Q: How can a nanobody grip a face of β-strands where greasy side chains lie among charged ones, many of them acidic? That is the problem posed by this DUF2283 domain-containing protein from Methanobacteriaceae.
Target: MTITNSIEWEYDINGDSMFINEMEPYEYKESIEITDDIILDLDVNNKVVALEILDVSEVFGIEKKYIEQYLESIEADIITTDKLISIKALFTFSLDDESVPKVLDETTENDMGLLIPKTHLTTPAYAK
Starting nanobody: EVQLVESGGGLVQPGGSLRLSCAASDYISDIFYMGWYRQAPGKGREFVAAITGYGRTFYADSVKGRFTISRDNSKNTVYLQMNSLRAEDTAVYYCAAVPLDVYGGDYWGQGTQVTVSS

Here is the predicted structure of the unmutated complex.
């Protein structure tokens, strides 16, 4: 069964970082570093409630001053087995009226054997 | 191991239509993203169209209104209906897929040639 959460996002141009979080209130428990630049936040029930991206301009190849302006939508799926944790994310940017998809696909070891529900994160359609 | 096979390419007159298909060589239980890219001689590979596992579609501006991407979930097959073809659409068309699994990576087909010529 997949848990689907609506998310919102905020880009910090000074730190070149993006925080993407569930719109409903949650009680943070811990973070998992998928890569140096991609971090998942879990709530007290091991539900994925936030995604943090570092070095955003380098990750997407888009100048910092345009990231907040051009980002249209985010979709992400988090998948876990007893051995692996994977995130697949689609960031869609509007560049010169063209929708440009940027895919992140990263996997790390599930060293602690966390039981994380299969999760789909998505920006609401009207939040464009 | 998943391999993608494109088909449906060919020679067509300007204004004509072609339908490309992309099928996995092995069973894939779930797909995060499937898309079409193209590469003309001497140029880089460029994005054409994509569809997600939840059915959301994306198109390059150069093909909007002329091309339609669709998906047959029961076969993990993606289609690209290409209408009102122009000489500029001449390229090798590649299918790419990102499976919805923990193993990561993307898969690419070998390409199918589309030639639009009067």
């Amino acid at each position: 069964m997949t848990i689907t959460n609506s998310i919102e996002w905020e880009y910090d141009i000074n730190g070149d970082s993006m925080f993407i979080n569930e719109m409903e209130p949650y009680e943070y428990k811990e973070s998992i570093e998928i890569t140096d630049d991609i971090i998942l936040d879990l709530d007290v029930n091991n539900k994925v409630v936030a995604l943090e991206i570092l070095d955003v301009s380098e990750v997407f190849g888009i100048e910092k001053k345009y990231i907040e302006q051009y980002l249209e939508s985010i979709e992400a799926d988090i998948i876990t087995t007893d051995k692996l944790i994977s995130i697949k994310a689609l960031f869609t940017f509007s560049l010169d009226d063209e929708s440009v998809p940027k895919v992140l696909d990263e996997t790390t070891e599930n060293d602690m054997g966390l039981l994380i529900p299969k999760t789909h994160l998505t920006t609401p359609a009207y939040a464009k | 191991e998943v391999q993608l096979v494109e088909s449906g390419g060919g020679l067509v007159q300007p204004g004509g239509s072609l339908r490309l298909s992309c099928a996995a060589s092995d069973y894939i239980s779930d797909i995060f993203y499937m898309g079409w890219y193209r590469q003309a001689p001497g140029k880089g590979r460029e994005f054409v169209a994509a569809i997600t596992g939840y059915g959301r579609t994306f198109y390059a501006d150069s093909v909007k209104g002329r091309f339609t991407i669709s998906r047959d979930n029961s076969k993990n097959t993606v289609y690209l209906q290409m209408n009102s073809l122009r000489a500029e659409d001449t390229a090798v068309y590649y299918c790419a897929a990102v499976p919805l699994d923990v193993y990561g990576g993307d898969y690419w087909g070998q390409g199918t040639q589309v030639t639009v010529s009067s």

A: It has to cover the greasy patches while accommodating the charges. All structures and changes in binding here are predictions, not measurements. Numbering runs sequentially along each chain, not by an antibody scheme, and replacements are always in the nanobody.

Q: D30 forms a salt bridge with target K118, F32 rests on target D77, K88, A89 and L90, Y33 on target L90, P101 and V103, and G105 hydrogen-bonds to target D105 through backbone. Would D30T, F32Y, Y33V and G105K together help or hurt?

A: Hurt badly, by prediction. No reliable pose emerges, and blame cannot be divided.

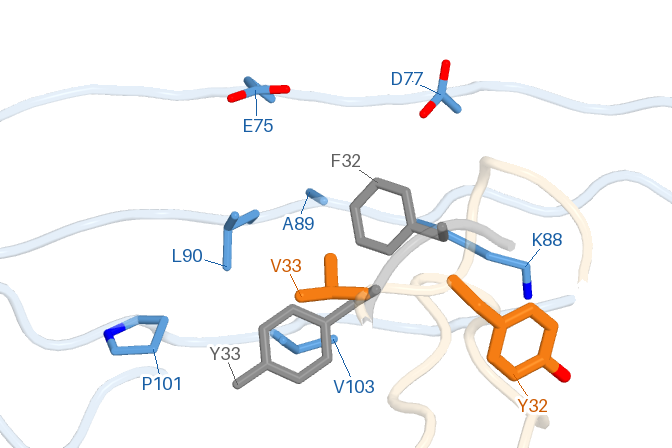
F32Y and Y33V overlaid on the earlier pose near target K88, L90 and P101, with old side chains gray, new ones orange and target residues blue. Only one of the repeated predictions is pictured each time, with dashes for its possible hydrogen bonds; the text follows the consensus of the predictions, so the two can differ.

Q: Would D30R alone, at that salt bridge with target K118, be preferred over the start?

A: Yes, it is predicted to bind better and becomes the current lead. R30 sits near K118, a like charge, which hardly explains the gain. The benefit may lie elsewhere: nanobody Y54 gains a hydrogen bond to target H120, and nanobody R56 a salt bridge to target E72.

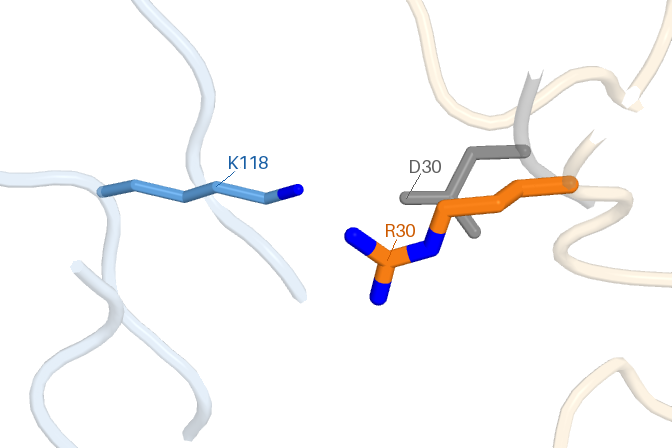
D30R beside target K118.

Q: Y33 covers target L90, P101 and V103. V102, in CDR3, nestles against target I79, T80, T81, L84 and S86, with a backbone hydrogen bond to T107. Is Y33V with V102T a gain-of-binding variant?

A: No, it loses heavily in predicted binding and has no dependable pose. Shrinking the ring or adding a hydroxyl among greasy neighbors could each be responsible.

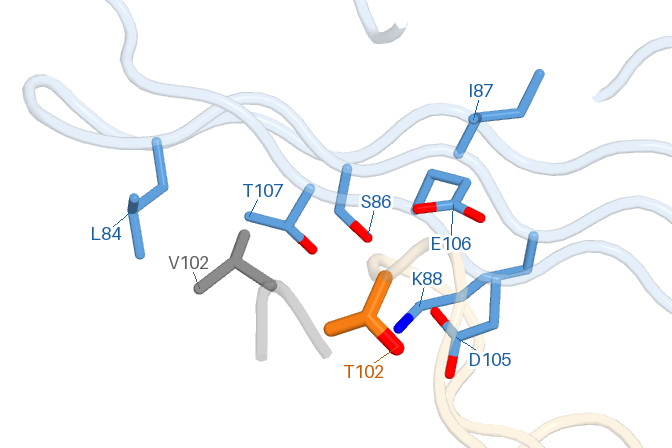
V102T overlaid on the earlier pose near target L84, S86 and T107.

Q: G104 makes a backbone hydrogen bond to target T107. What does G104K do to affinity?

A: It sharply lowers predicted affinity. The lysine only grazes target K88, and nanobody V102 and Y103 lose backbone bonds to target T107 and K88. This version of the loop seems to shift to accommodate it.

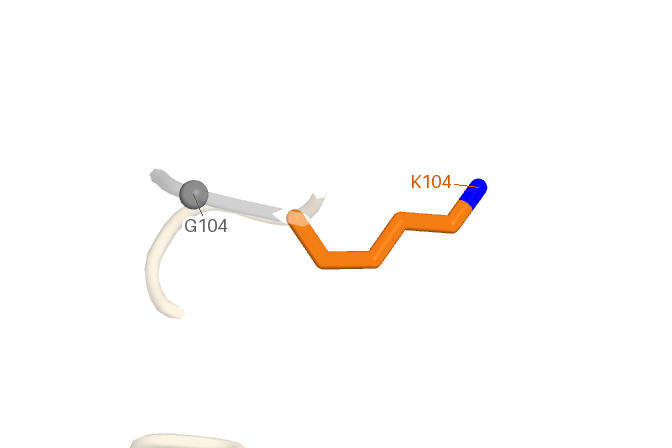
G104K, with the old binder overlaid on the new pose and no target residue close enough to draw.

Q: Y33 lies on target L90, P101 and V103, T52 brushes target L90, P99 bonds to target K88 through backbone, and L100 touches target D77 and I79. Is combining Y33F, T52S, P99L and L100D deleterious?

A: No, it is predicted to be advantageous and becomes the current lead. F33 keeps the same partners, suggesting the hydroxyl is dispensable. S52 and L99 make little contact, and D100 keeps its neighbors despite sharing target D77's charge. Nanobody Y54 gains packing against target E75 and D77, but no single replacement can take the credit.

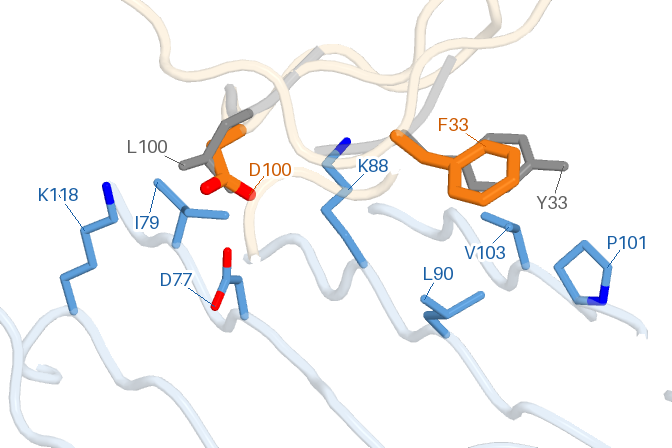
L100D and Y33F near target D77, I79, L90 and P101.

Q: F32 sits on target D77, K88, A89 and L90, and G105 has a backbone bond to target D105. Would F32E with G105F help or hurt?

A: Hurt greatly, in the model, which finds no credible pose. Glutamate would bring negative charge near target D77, and phenylalanine could crowd the loop.

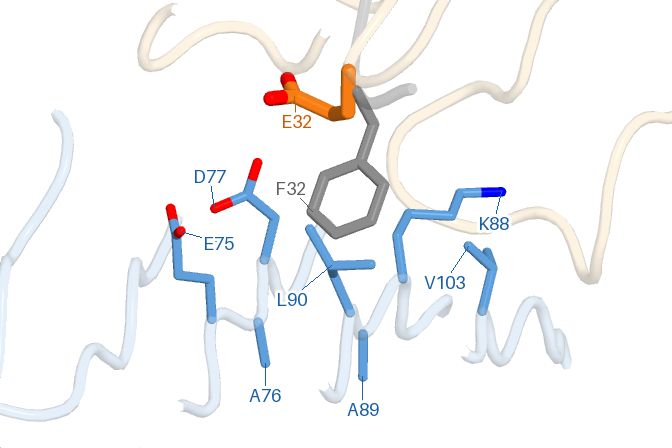
F32E overlaid on the earlier pose near target D77, K88 and L90.

Q: I28 has no lasting target contact, and G104 now only skims target K88, D105 and T107. Would I28T with G104K be preferred over the current lead?

A: Yes, it is expected to bind better and takes over as the lead. T28 stays clear, while K104 lies against target D105 and E106, forming a salt bridge with E106. Lysine suits that acidic patch, and the intervening CDR3 changes may explain why it now reaches it, though I28T could also contribute.

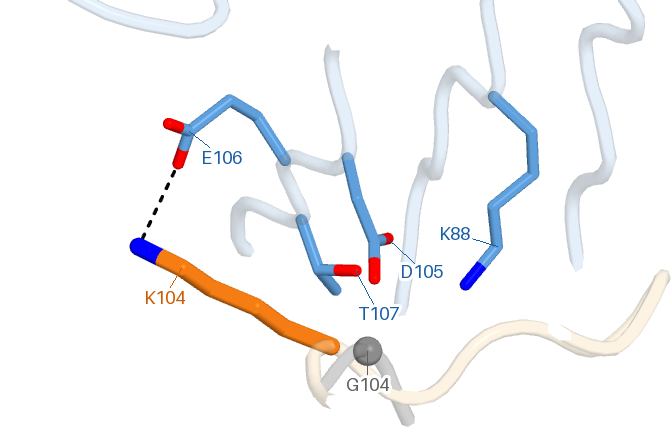
G104K beside target D105 and E106.

Q: F32 and F33 flank target L90, Y54 hydrogen-bonds to target D77 and H120, and L99 grazes target K88. Should F32V, F33Y, Y54N and L99Q together count as a gain?

A: No, predicted binding falls steeply, with no trustworthy pose. Losing the rings at 32 and 54 is a plausible cause, though untested in isolation.

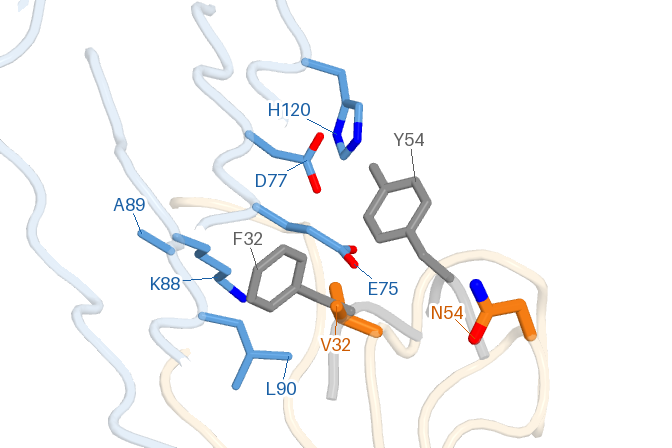
F32V and Y54N near target D77, L90 and H120.

Q: In CDR2, R56 forms a salt bridge with target E72 and contacts T92 and S99, while F58 covers target L90, T92, S99, V100 and P101. What do R56S and F58L do to affinity?

A: Nothing meaningful; predicted affinity holds steady and the lead stays. L58 retains target T92, S99 and P101, and nanobody S56 and S52 hydrogen-bond to target E75, perhaps offsetting the lost contacts.

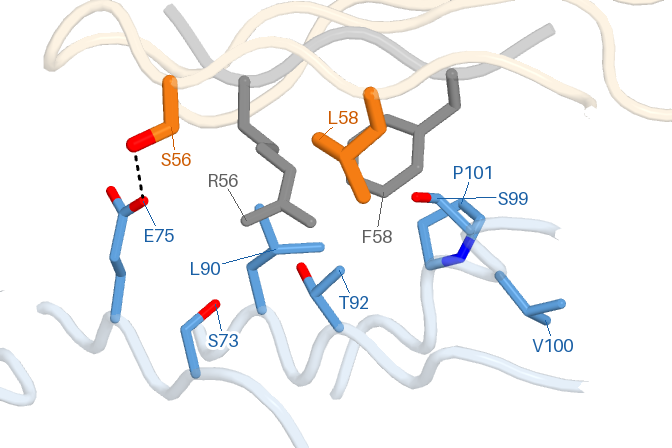
F58L and R56S near target E75, T92 and P101.

Q: T28 is free of the target, F58 spans target L90 to P101, D100 touches target D77 and I79, and K104 pairs with target E106. Is combining T28I, F58Y, D100L and K104G deleterious?

A: Yes, strongly so by prediction. Y58 hydrogen-bonds to target T92 but leaves V100 and P101. I28 and G104 make no stable contact, L100 keeps its neighbors, and nanobody D101 loses its bonds to target K88. The vanished salt bridges probably contribute.

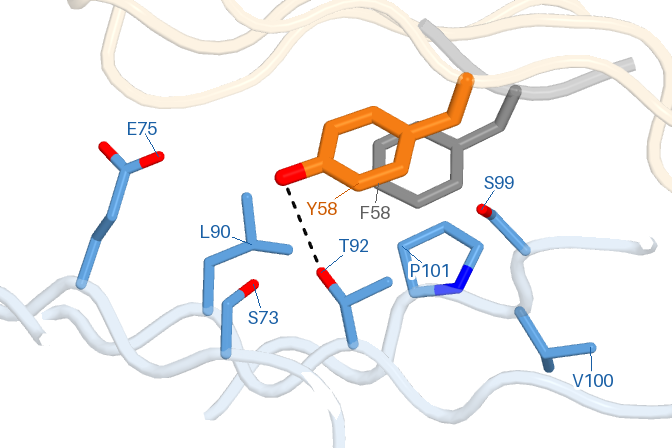
F58Y near target L90, T92 and S99.

Q: S29 makes no steady contact, and F58 lies over target L90, T92 and P101. Would S29I with F58L help or hurt?

A: Hurt severely, as modelled, with no convincing pose. F58L was tolerated alongside R56S, so either S29I disturbs CDR1 or leucine needs that earlier partner.

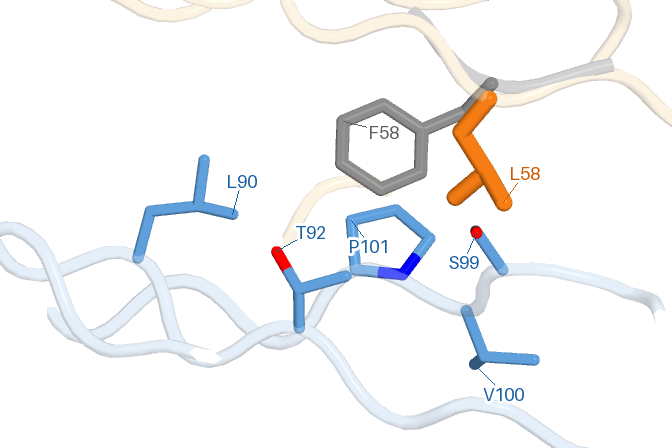
F58L overlaid on the earlier pose near target L90, T92 and P101.

Q: D100 touches target D77 and I79, and V102 fits among target I79, L84 and S86. Would D100P with V102I be preferred?

A: No, the current lead is predicted to bind far better, and the variant has no settled pose. Proline may constrain the loop, or isoleucine overfill a snug site.

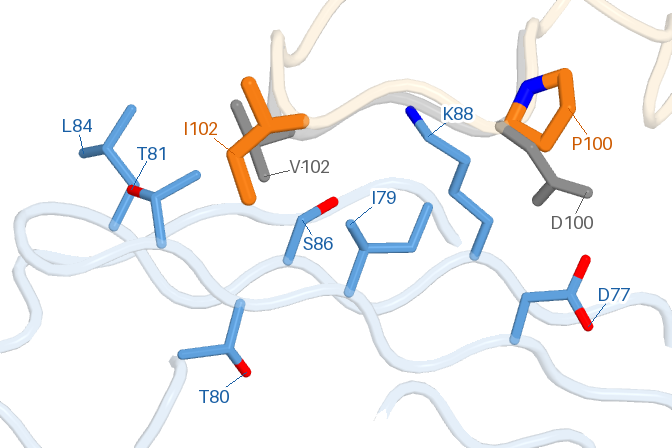
V102I and D100P near target D77, I79 and L84.

Q: F32 contacts target D77, K88, A89 and L90, while Y54 lies against target E75 and hydrogen-bonds to D77 and H120. Is F32I with Y54F a gain-of-binding variant?

A: No, the computed loss is large. I32 no longer reaches target A89 or L90, and F54 keeps only packing on target H120. Both reduced coverage and the missing hydroxyl could matter.

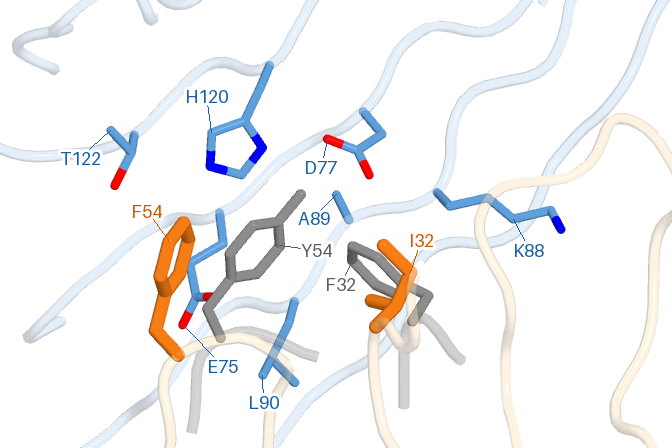
F32I and Y54F near target D77, L90 and H120.

Q: F32 has those same partners, and S52 just brushes target L90. What do F32L and S52T do to affinity?

A: They lower predicted affinity greatly. T52 packs against target L90, but L32, like isoleucine, loses target A89 and L90. Earlier leads carried threonine at 52, so the missing ring is the likelier cause.

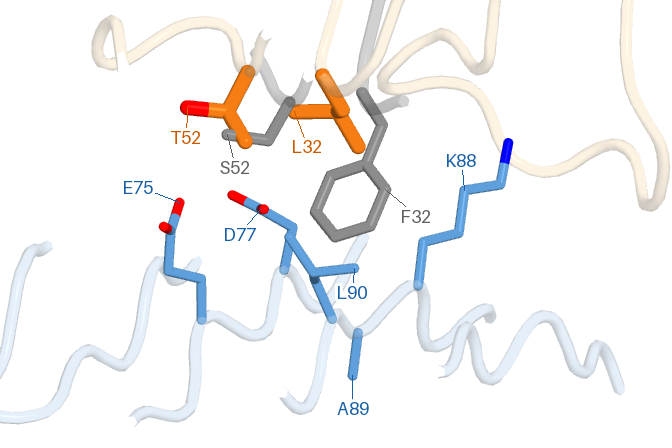
F32L and S52T near target D77, K88 and L90.

Q: V98 lightly touches target K88, V103 and D105, and V102 occupies the site by target I79 and L84. Is V98I with V102S deleterious?

A: Yes, severely, in the prediction. I98 presses on target K88 and D105, while S102 gives up valine's contacts for a backbone bond to K88. Nanobody D101 loses its bonds to that lysine. Serine is probably too small and polar here.

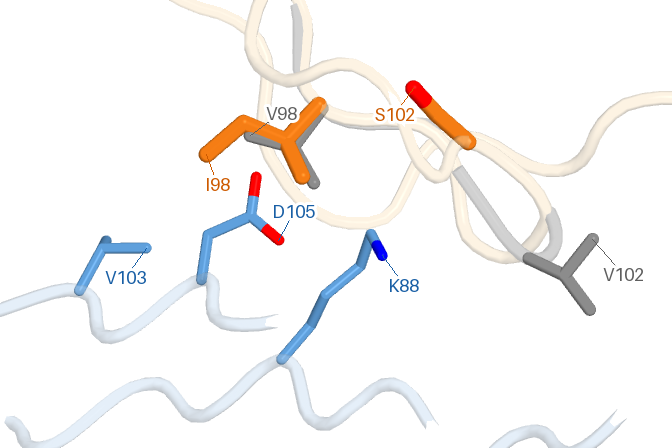
V102S and V98I near target K88, V103 and D105, with the old binder overlaid on the new pose.

Q: Which design comes out best overall?

A: The one carrying I28T, D30R, Y33F, T52S, P99L, L100D and G104K. It is predicted to bind far better than the start, with a confidently modelled interface in which R30 forms a salt bridge with target D77.
Final nanobody: EVQLVESGGGLVQPGGSLRLSCAASDYTSRIFFMGWYRQAPGKGREFVAAISGYGRTFYADSVKGRFTISRDNSKNTVYLQMNSLRAEDTAVYYCAAVLDDVYKGDYWGQGTQVTVSS

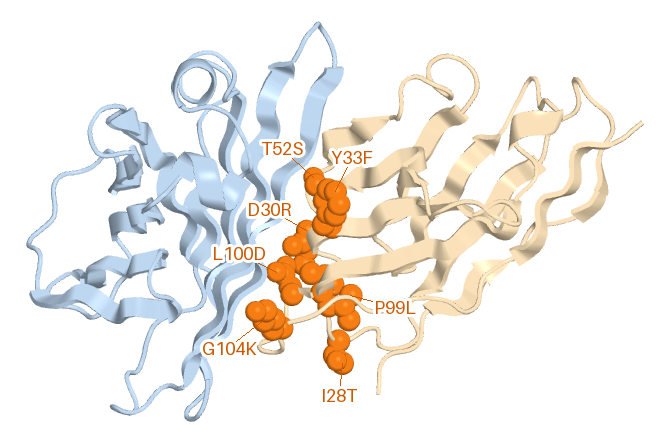
The final complex, with the target pale blue, the nanobody pale orange and side chains that differ from the start as orange spheres.

Q: What does this target want from a binder?

A: The predictions favor aromatic rings at nanobody 32 and 33 around target L90, tyrosine at 54 for target D77 and H120, and valine at 102 against target I79 and L84. They also favor nanobody D101 paired with target K88, arginine at 30, and lysine at 104 when the loop lets it reach target E106. Positions 56 and 58 tolerate smaller residues together.

They disfavor variants that replace F32 or V102, even conservatively, or shrink the ring at 33, although those replacements always came with others. Charge alone is a poor guide, since the favored design keeps nanobody D100 beside target D77.